# Fitting a minibinder to an RNA helicase

Burying a greasy side chain is usually favorable, but burying a polar group strips away water that its new neighbors must replace. A site that mixes hydrophobic, aromatic and charged residues asks a binder to balance both effects. Here that site belongs to a eukaryotic ATP-dependent RNA helicase, and the binder has 65 residues.

Target: REASMKEHGGPEGMDPDGVIESNWNEIVDNFDDMNLKESLLRGIYAYGFEKPSAIQQRAIIPCIKGYDVIAQAQSGTGKTATFAISILQQLEIEFKETQALVLAPTRELAQQIQKVILALGDYMGATCHACIGGTNVRNEMQKLQAEAPHIVVGTPGRVFDMLNRRYLCKYYSLLVYSFNDFFFSKIL

Starting binder: MNEITILLDNGKQVTVPADASDEEIEEIFDQADEVVLIIIGEGDKGEEKARLMRLLRRKKERRAR

The two are predicted to dock like this:
């Protein structure tokens, strides 16, 4: 391979030793072209999306492919839907185990994220529990054990408390932080 | 070999080895107003995340001046 920096007019003499370059600048401007599960695609269109926003066009594919991603997007530009779609695409719906954990800085944001996930995942049968504190810890443990949700969204303090008490299983393979104008997506 | 791919708001994409210096990464960040996306390959991704967030914060501080 070795035509390294020429795709973007790179400097002469650059020869990345063994690095395989990917062109992540090729945007996918249609949800139909992202190879999404059909039930997820139905949820996307039922939610009212027609075309992906700028951040969605660039970030969904790397997240789905299992790379760790730091993404920057201003509020109101589709950040929540970006990682929600990525999470939902990676779920194994038939397994009643928590597979993804989302951390948000406030209870209000965690609840908003839960609502988006449930709306987009409705046709999939995806389940999501908001782990946000302010309720009896034993009652929440019972709910987590009974529901065995695919996705848990919560504030860090309550989520880590539930993990430390072993009320929340550590089988999740996907972790997302949503923080200010950023999100970070990690596959374990 | 681990790699970091940086996408900028001017449409540029730059891929560097994870062991690129802070200065090399900051030169890339400063080619545009905003860093849109960073894709991290294999390796110790926790330490790379912390490092990259620090460099992004330093870029924000330079622009505020």
């Amino acid at each position: 391979r070795e035509a390294s920096m020429k795709e973007h007019g790179g400097p002469e003499g650059m020869d990345p030793d063994g690095v395989i370059e990917s062109n992540w600048n090729e945007i996918v401007d249609n949800f139909d072209d992202m190879n999404l599960k059909e039930s997820l695609l139905r949820g996307i269109y039922a939610y009212g999306f027609e075309k992906p926003s700028a951040i969605q066009q660039r970030a969904i594919i790397p997240c789905i492919k299992g790379y760790d991603v730091i993404a920057q997007a201003q509020s109101g530009t589709g950040k929540t839907a970006t990682f929600a779609i990525s999470i939902l695409q990676q779920l194994e719906i038939e397994f009643k185990e928590t597979q993804a954990l989302v951390l948000a800085p406030t209870r209000e944001l965690a609840q908003q994220i839960q609502k988006v996930i449930l709306a987009l995942g409705d046709y999939m049968g995806a389940t999501c529990h908001a782990c946000i504190g302010g309720t009896n810890v034993r009652n929440e443990m019972q709910k987590l054990q009974a529901e065995a949700p695919h996705i848990v969204v919560g504030t860090p303090g309550r989520v880590f408390d539930m993990l430390n008490r072993r009320y929340l299983c550590k089988y999740y393979s996907l972790l997302v932080y949503s923080f200010n104008d950023f999100f970070f997506s990690k596959i374990l | 070999m681990n790699e970091i791919t940086i996408l900028l708001d001017n449409g540029k994409q730059v891929t560097v080895p994870a062991d690129a210096s802070d200065e090399e990464i900051e030169e890339i960040f400063d080619q545009a107003d905003e860093v849109v996306l960073i894709i991290i390959g294999e390796g110790d991704k926790g330490e790379e995340k912390a490092r990259l967030m620090r460099l992004l914060r330093r870029k924000k501080e330079r622009r505020a001046r």

Every structure and every effect on binding below is computed, not measured. Each step mutates the reference, meaning the best design so far.

## Step 1: D44L

The starting binder has no reliable pose, so its loop residue D44 has no known partner. There is reason to expect that D44L strengthens binding, and it becomes the reference. L44 makes no consistent contact with the target, leaving the gain unexplained.

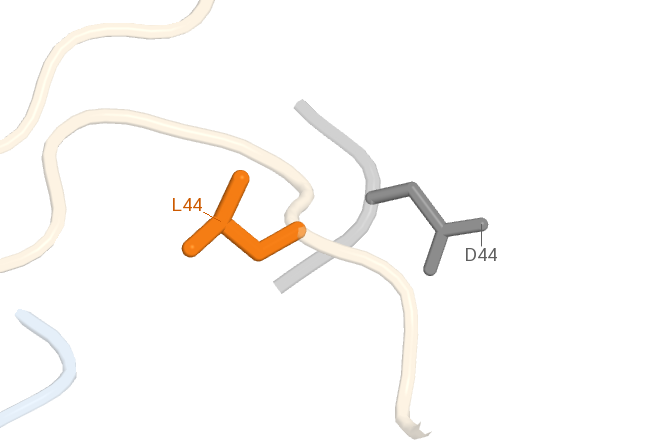
D44L, with no target residue close enough to draw; close-ups show old side chains in gray, new ones in orange and target residues in blue. The close-ups each come from a single predicted structure, whose polar contacts are dashed; the text counts only contacts that most of the models share.

## Step 2: E34A, V36E and G41F

The binder's E34 hydrogen-bonds to target Q72, while V36 pairs backbones with Q72 and rests against target R58. G41, in the third strand, has no steady partner. Predicted affinity falls sharply, and the reference stays. The variant has no convincing pose, and any of the mutations could be responsible.

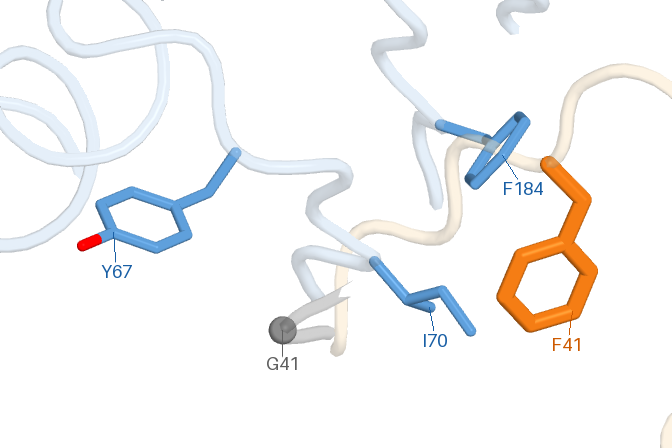
G41F, laid onto the earlier pose, with target Y67, I70 and F184.

## Step 3: V36P

This time only V36, the loop residue touching target R58 and Q72, changes. With V36P in place, the modelled binder engages the target better, and the proline is kept.

P36 sits against target A54, I55 and A73. The pose shifts, and binder L37 and I39 form backbone hydrogen bonds with target Q72 and I70. Proline has no amide hydrogen to donate and restricts the backbone, which may favor this new strand alignment.

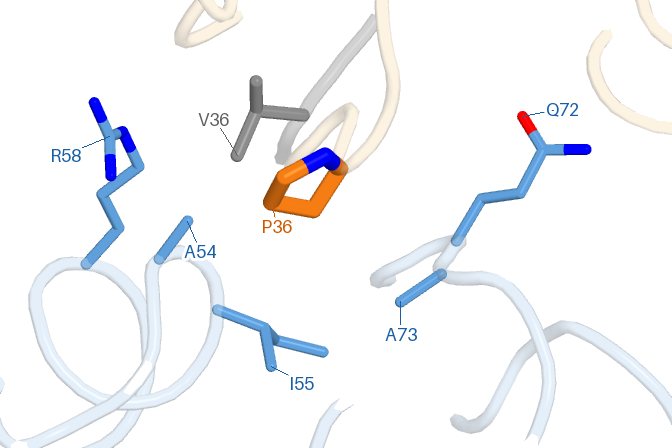
V36P with target A54, I55, R58, Q72 and A73.

## Step 4: G46D and M53I

In the binder's second helix, G46 has no lasting contact and M53 leans on target F184. Owing to these mutations, the complex is predicted to strengthen, and both carry forward.

D46 forms a salt bridge with target K186, I53 meets target I70, and binder R57 reaches target F182. Charge pairing and hydrophobic fit could both contribute.

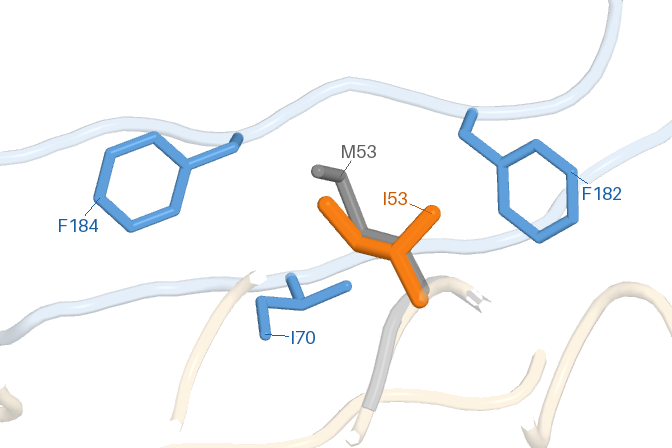
M53I with target I70, F182 and F184.

## Step 5: L7V and E42K

Binder L7, in the first strand, grazes target N25 and R58, and loop residue E42 lies against target Y67. The variant is computed to be affinity-enhancing and becomes the reference.

V7 settles against R58, and K42 retains the Y67 contact. Lysine may suit a neighborhood containing the target's acidic E21 and D68, though no salt bridge appears and neither mutation is tested alone.

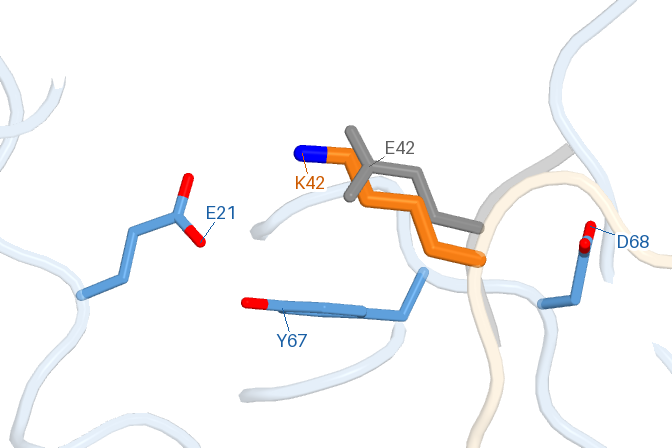
E42K with target E21, Y67 and D68.

## Step 6: L37N and L44I

Binder L37 pairs backbones with target Q72, and L44 now touches and hydrogen-bonds to target D68. There is reason to expect weaker binding from this pair, so it is dropped.

Both new residues keep those contacts, which therefore explain little. Asparagine may be a poorer strand residue than leucine, or isoleucine's branching may strain the loop.

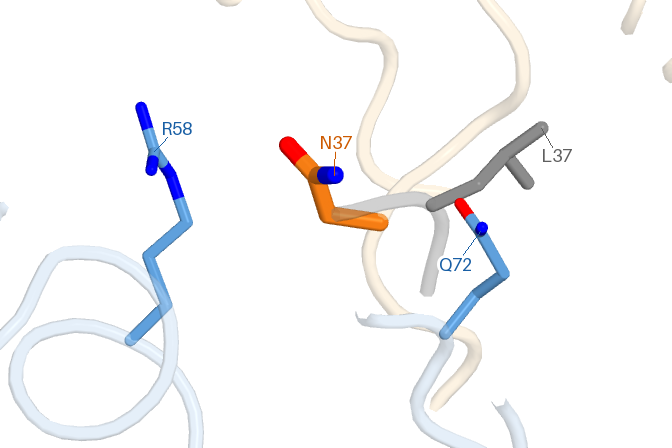
L37N with target R58 and Q72.

## Step 7: I38A, E48T and K49A

Binder I38 presses against target R58, A59 and A71. In the second helix, E48 has no steady partner, and K49 sits near the like-charged target K186. Predicted affinity rises sharply, and all three mutations are kept.

A38 touches just A71, A49 meets target F184, and T48 has no consistent contact. The pose shifts, giving binder V35 and P36 backbone hydrogen bonds to target Q72 and bringing V35 against target F182. Less bulk at 38 and less repulsion at 49 plausibly allow a closer fit, but their shares cannot be separated.

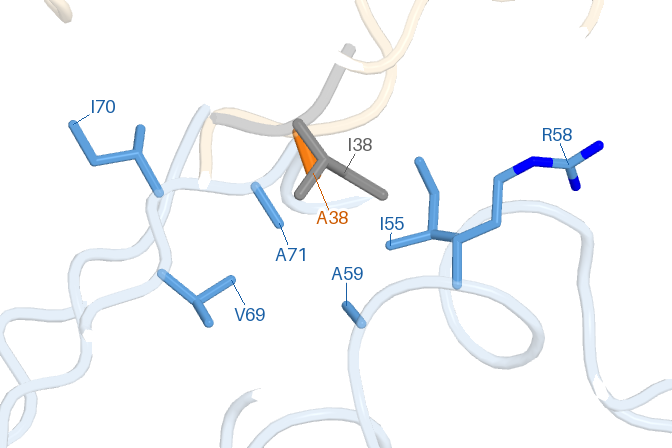
I38A with target I55, R58, A59, V69, I70 and A71.

## Step 8: P36T

The binder's P36 hydrogen-bonds through its backbone to target Q72. With threonine there, the target is predicted to be engaged far less well, and proline stays.

T36 touches target I55 instead, while binder V35, L37 and A38 lose contacts with target F182, I55 and A71, respectively. The ring probably helps position this whole stretch.

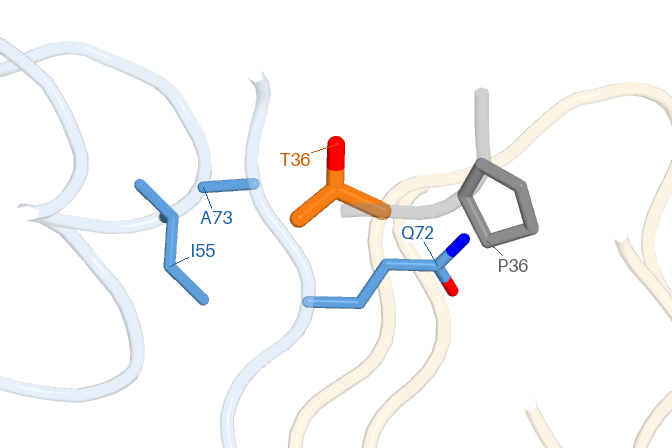
P36T with target I55, Q72 and A73.

## Step 9: T5S and D46G

Binder T5 rests on target W24. D46 packs against and hydrogen-bonds to target Y177, besides its salt bridge to K186. The modelled complex weakens, and neither mutation is kept.

S5 only brushes W24, and G46 loses its partners. Both remove useful-looking contacts, and glycine may also loosen the helix.

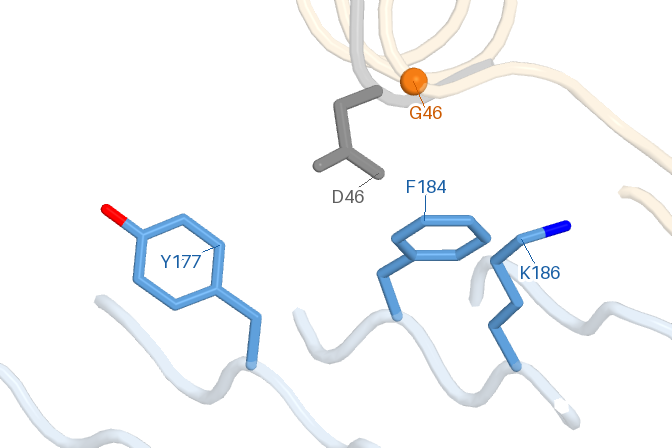
D46G with target Y177, F184 and K186.

## Step 10: V35L, L44I and I53H

Binder V35 touches target Q72 and F182, L44 contacts target D68, F184 and K186, and I53 lies against target I70 and F179. The variant is predicted to be affinity-lowering and is set aside.

L35 keeps only the backbone bond to Q72, and I44 loses its bond to K186. H53 gains target D181 and F182 but leaves I70. The new contacts apparently do not repay the losses, though no single mutation can be blamed.

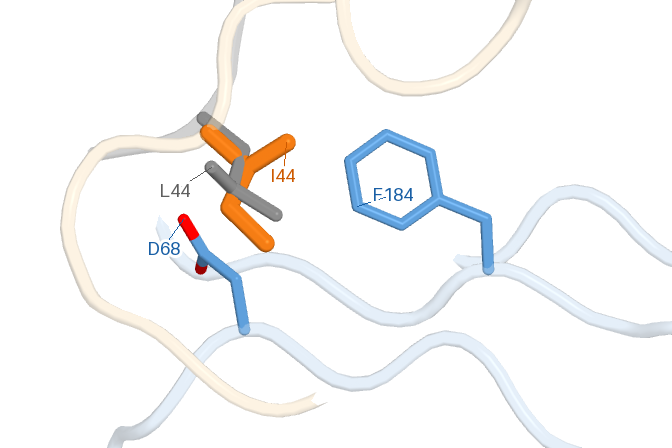
L44I, with the old binder laid onto the new pose, beside target D68 and F184.

## Step 11: A38V and I40M

In the binder's third strand, A38 touches target A71, and I40 nestles among target W24, P62 and Y67. There is reason to expect much weaker binding, so the reference stands.

The pose shifts, V38 moves against target R58 and A59, and both M40 and binder T5 lose W24. Several contacts from before step 7 return, suggesting that bulk at 38 displaces the strand, although M40 may contribute.

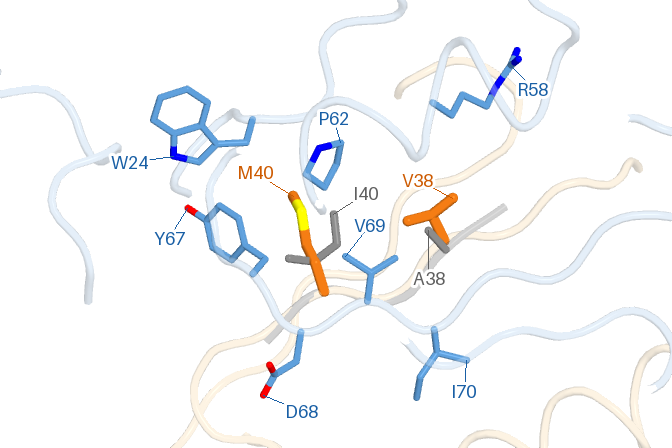
I40M and A38V, with the old binder laid onto the new pose, beside target W24, R58, P62, Y67, D68, V69 and I70.

## Step 12: I39A and D46T

Binder I39 pairs backbones with target I70, and D46 holds target Y177 and K186. Predicted affinity drops steeply, and the pair is discarded.

A39 keeps the backbone bond, but T46 merely skims target F184, and binder V35 loses target Q72 and F182. The missing salt bridge and a less well supported strand may both matter.

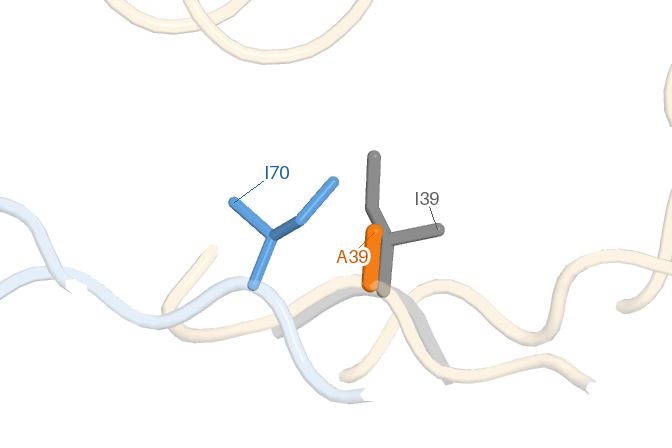
I39A with target I70.

## Step 13: I39L

Here I39, still bonded to the backbone of target I70, changes alone. With leucine in place, modelled engagement is worse, and isoleucine stays.

L39 preserves that bond, yet binder V35 and P36 lose theirs to target Q72. Isoleucine favors strands more than leucine or alanine does, so it may serve by holding the binder's shape.

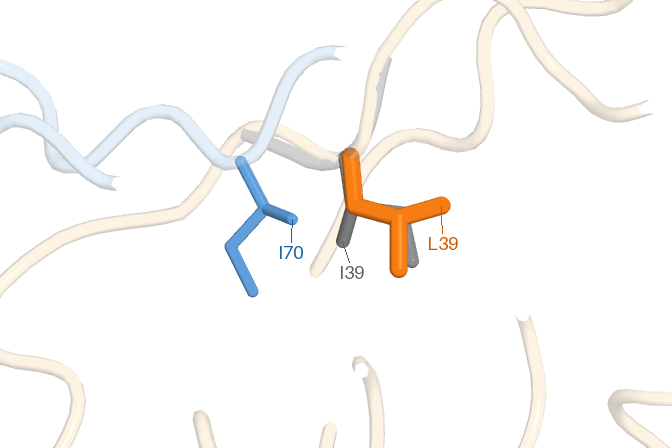
I39L with target I70.

## Step 14: P36I

Isoleucine replaces binder P36, whose backbone bonds to target Q72. The complex is predicted to weaken greatly, and the mutation is dropped.

I36 keeps the bond, but neighboring V35 stops packing against target Q72 and F182. Valine, threonine and isoleucine all trail proline here, which points to backbone geometry more than greasiness.

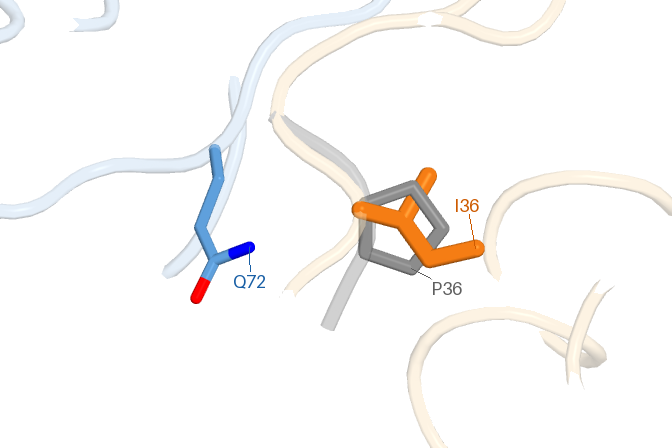
P36I with target Q72.

## Step 15: L52A

L52, in the binder's second helix, rests against target I70. L52A is computed to lower affinity and is not kept.

A52 hardly reaches I70, and binder L37, L44 and D46 each lose an interaction. Leucine probably fills space that helps seat the helix.

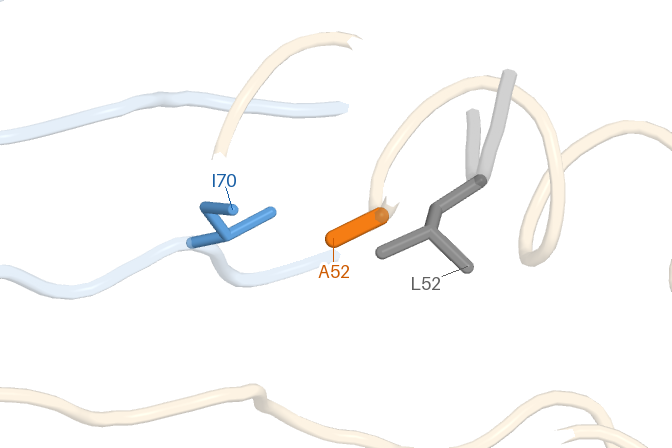
L52A with target I70.

## The resulting design

The best design is the one from step 7, carrying L7V, V36P, I38A, E42K, D44L, G46D, E48T, K49A and M53I. It has a confidently modelled interface and is predicted to bind far better than the start.

Final binder: MNEITIVLDNGKQVTVPADASDEEIEEIFDQADEVPLAIIGKGLKDETAARLIRLLRRKKERRAR

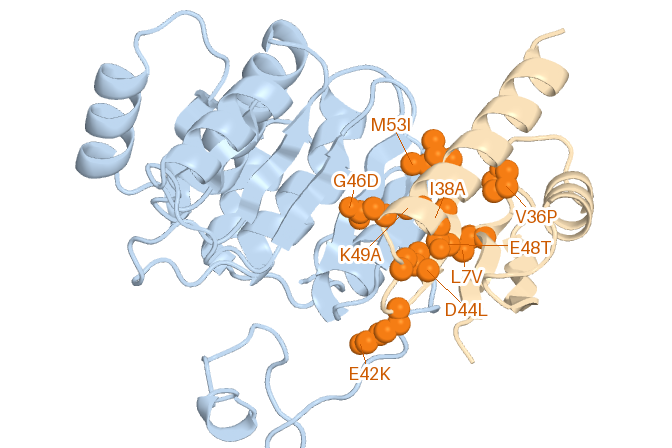
The final complex, with the target in pale blue, the binder in pale orange and side chains that differ from the start as orange spheres.

## What this target wants

The predictions favor a binder strand that pairs with the target's own: binder L37, I39 and G41 bond to the backbones of target Q72, I70 and D68. Single mutations support proline at 36, isoleucine at 39 and leucine over aspartate at 44. Combined mutations suggest a small residue at 38, with hydrophobic V35, L37 and I40 around it and T5 against target W24.

The binder's second helix covers target I70, F179, F182 and F184 with hydrophobic A49, L52, I53 and L56, of which only L52 is tested alone. Its charges complement the target's, with D46 meeting K186 and R57 meeting D181.

The predictions argue against replacing P36 or shrinking L52 and, more tentatively, against bulk at 38, losing the acid at 46 or placing a positive charge near target K186. Even a swap as mild as I39L can keep its own contact while disturbing others along the interface.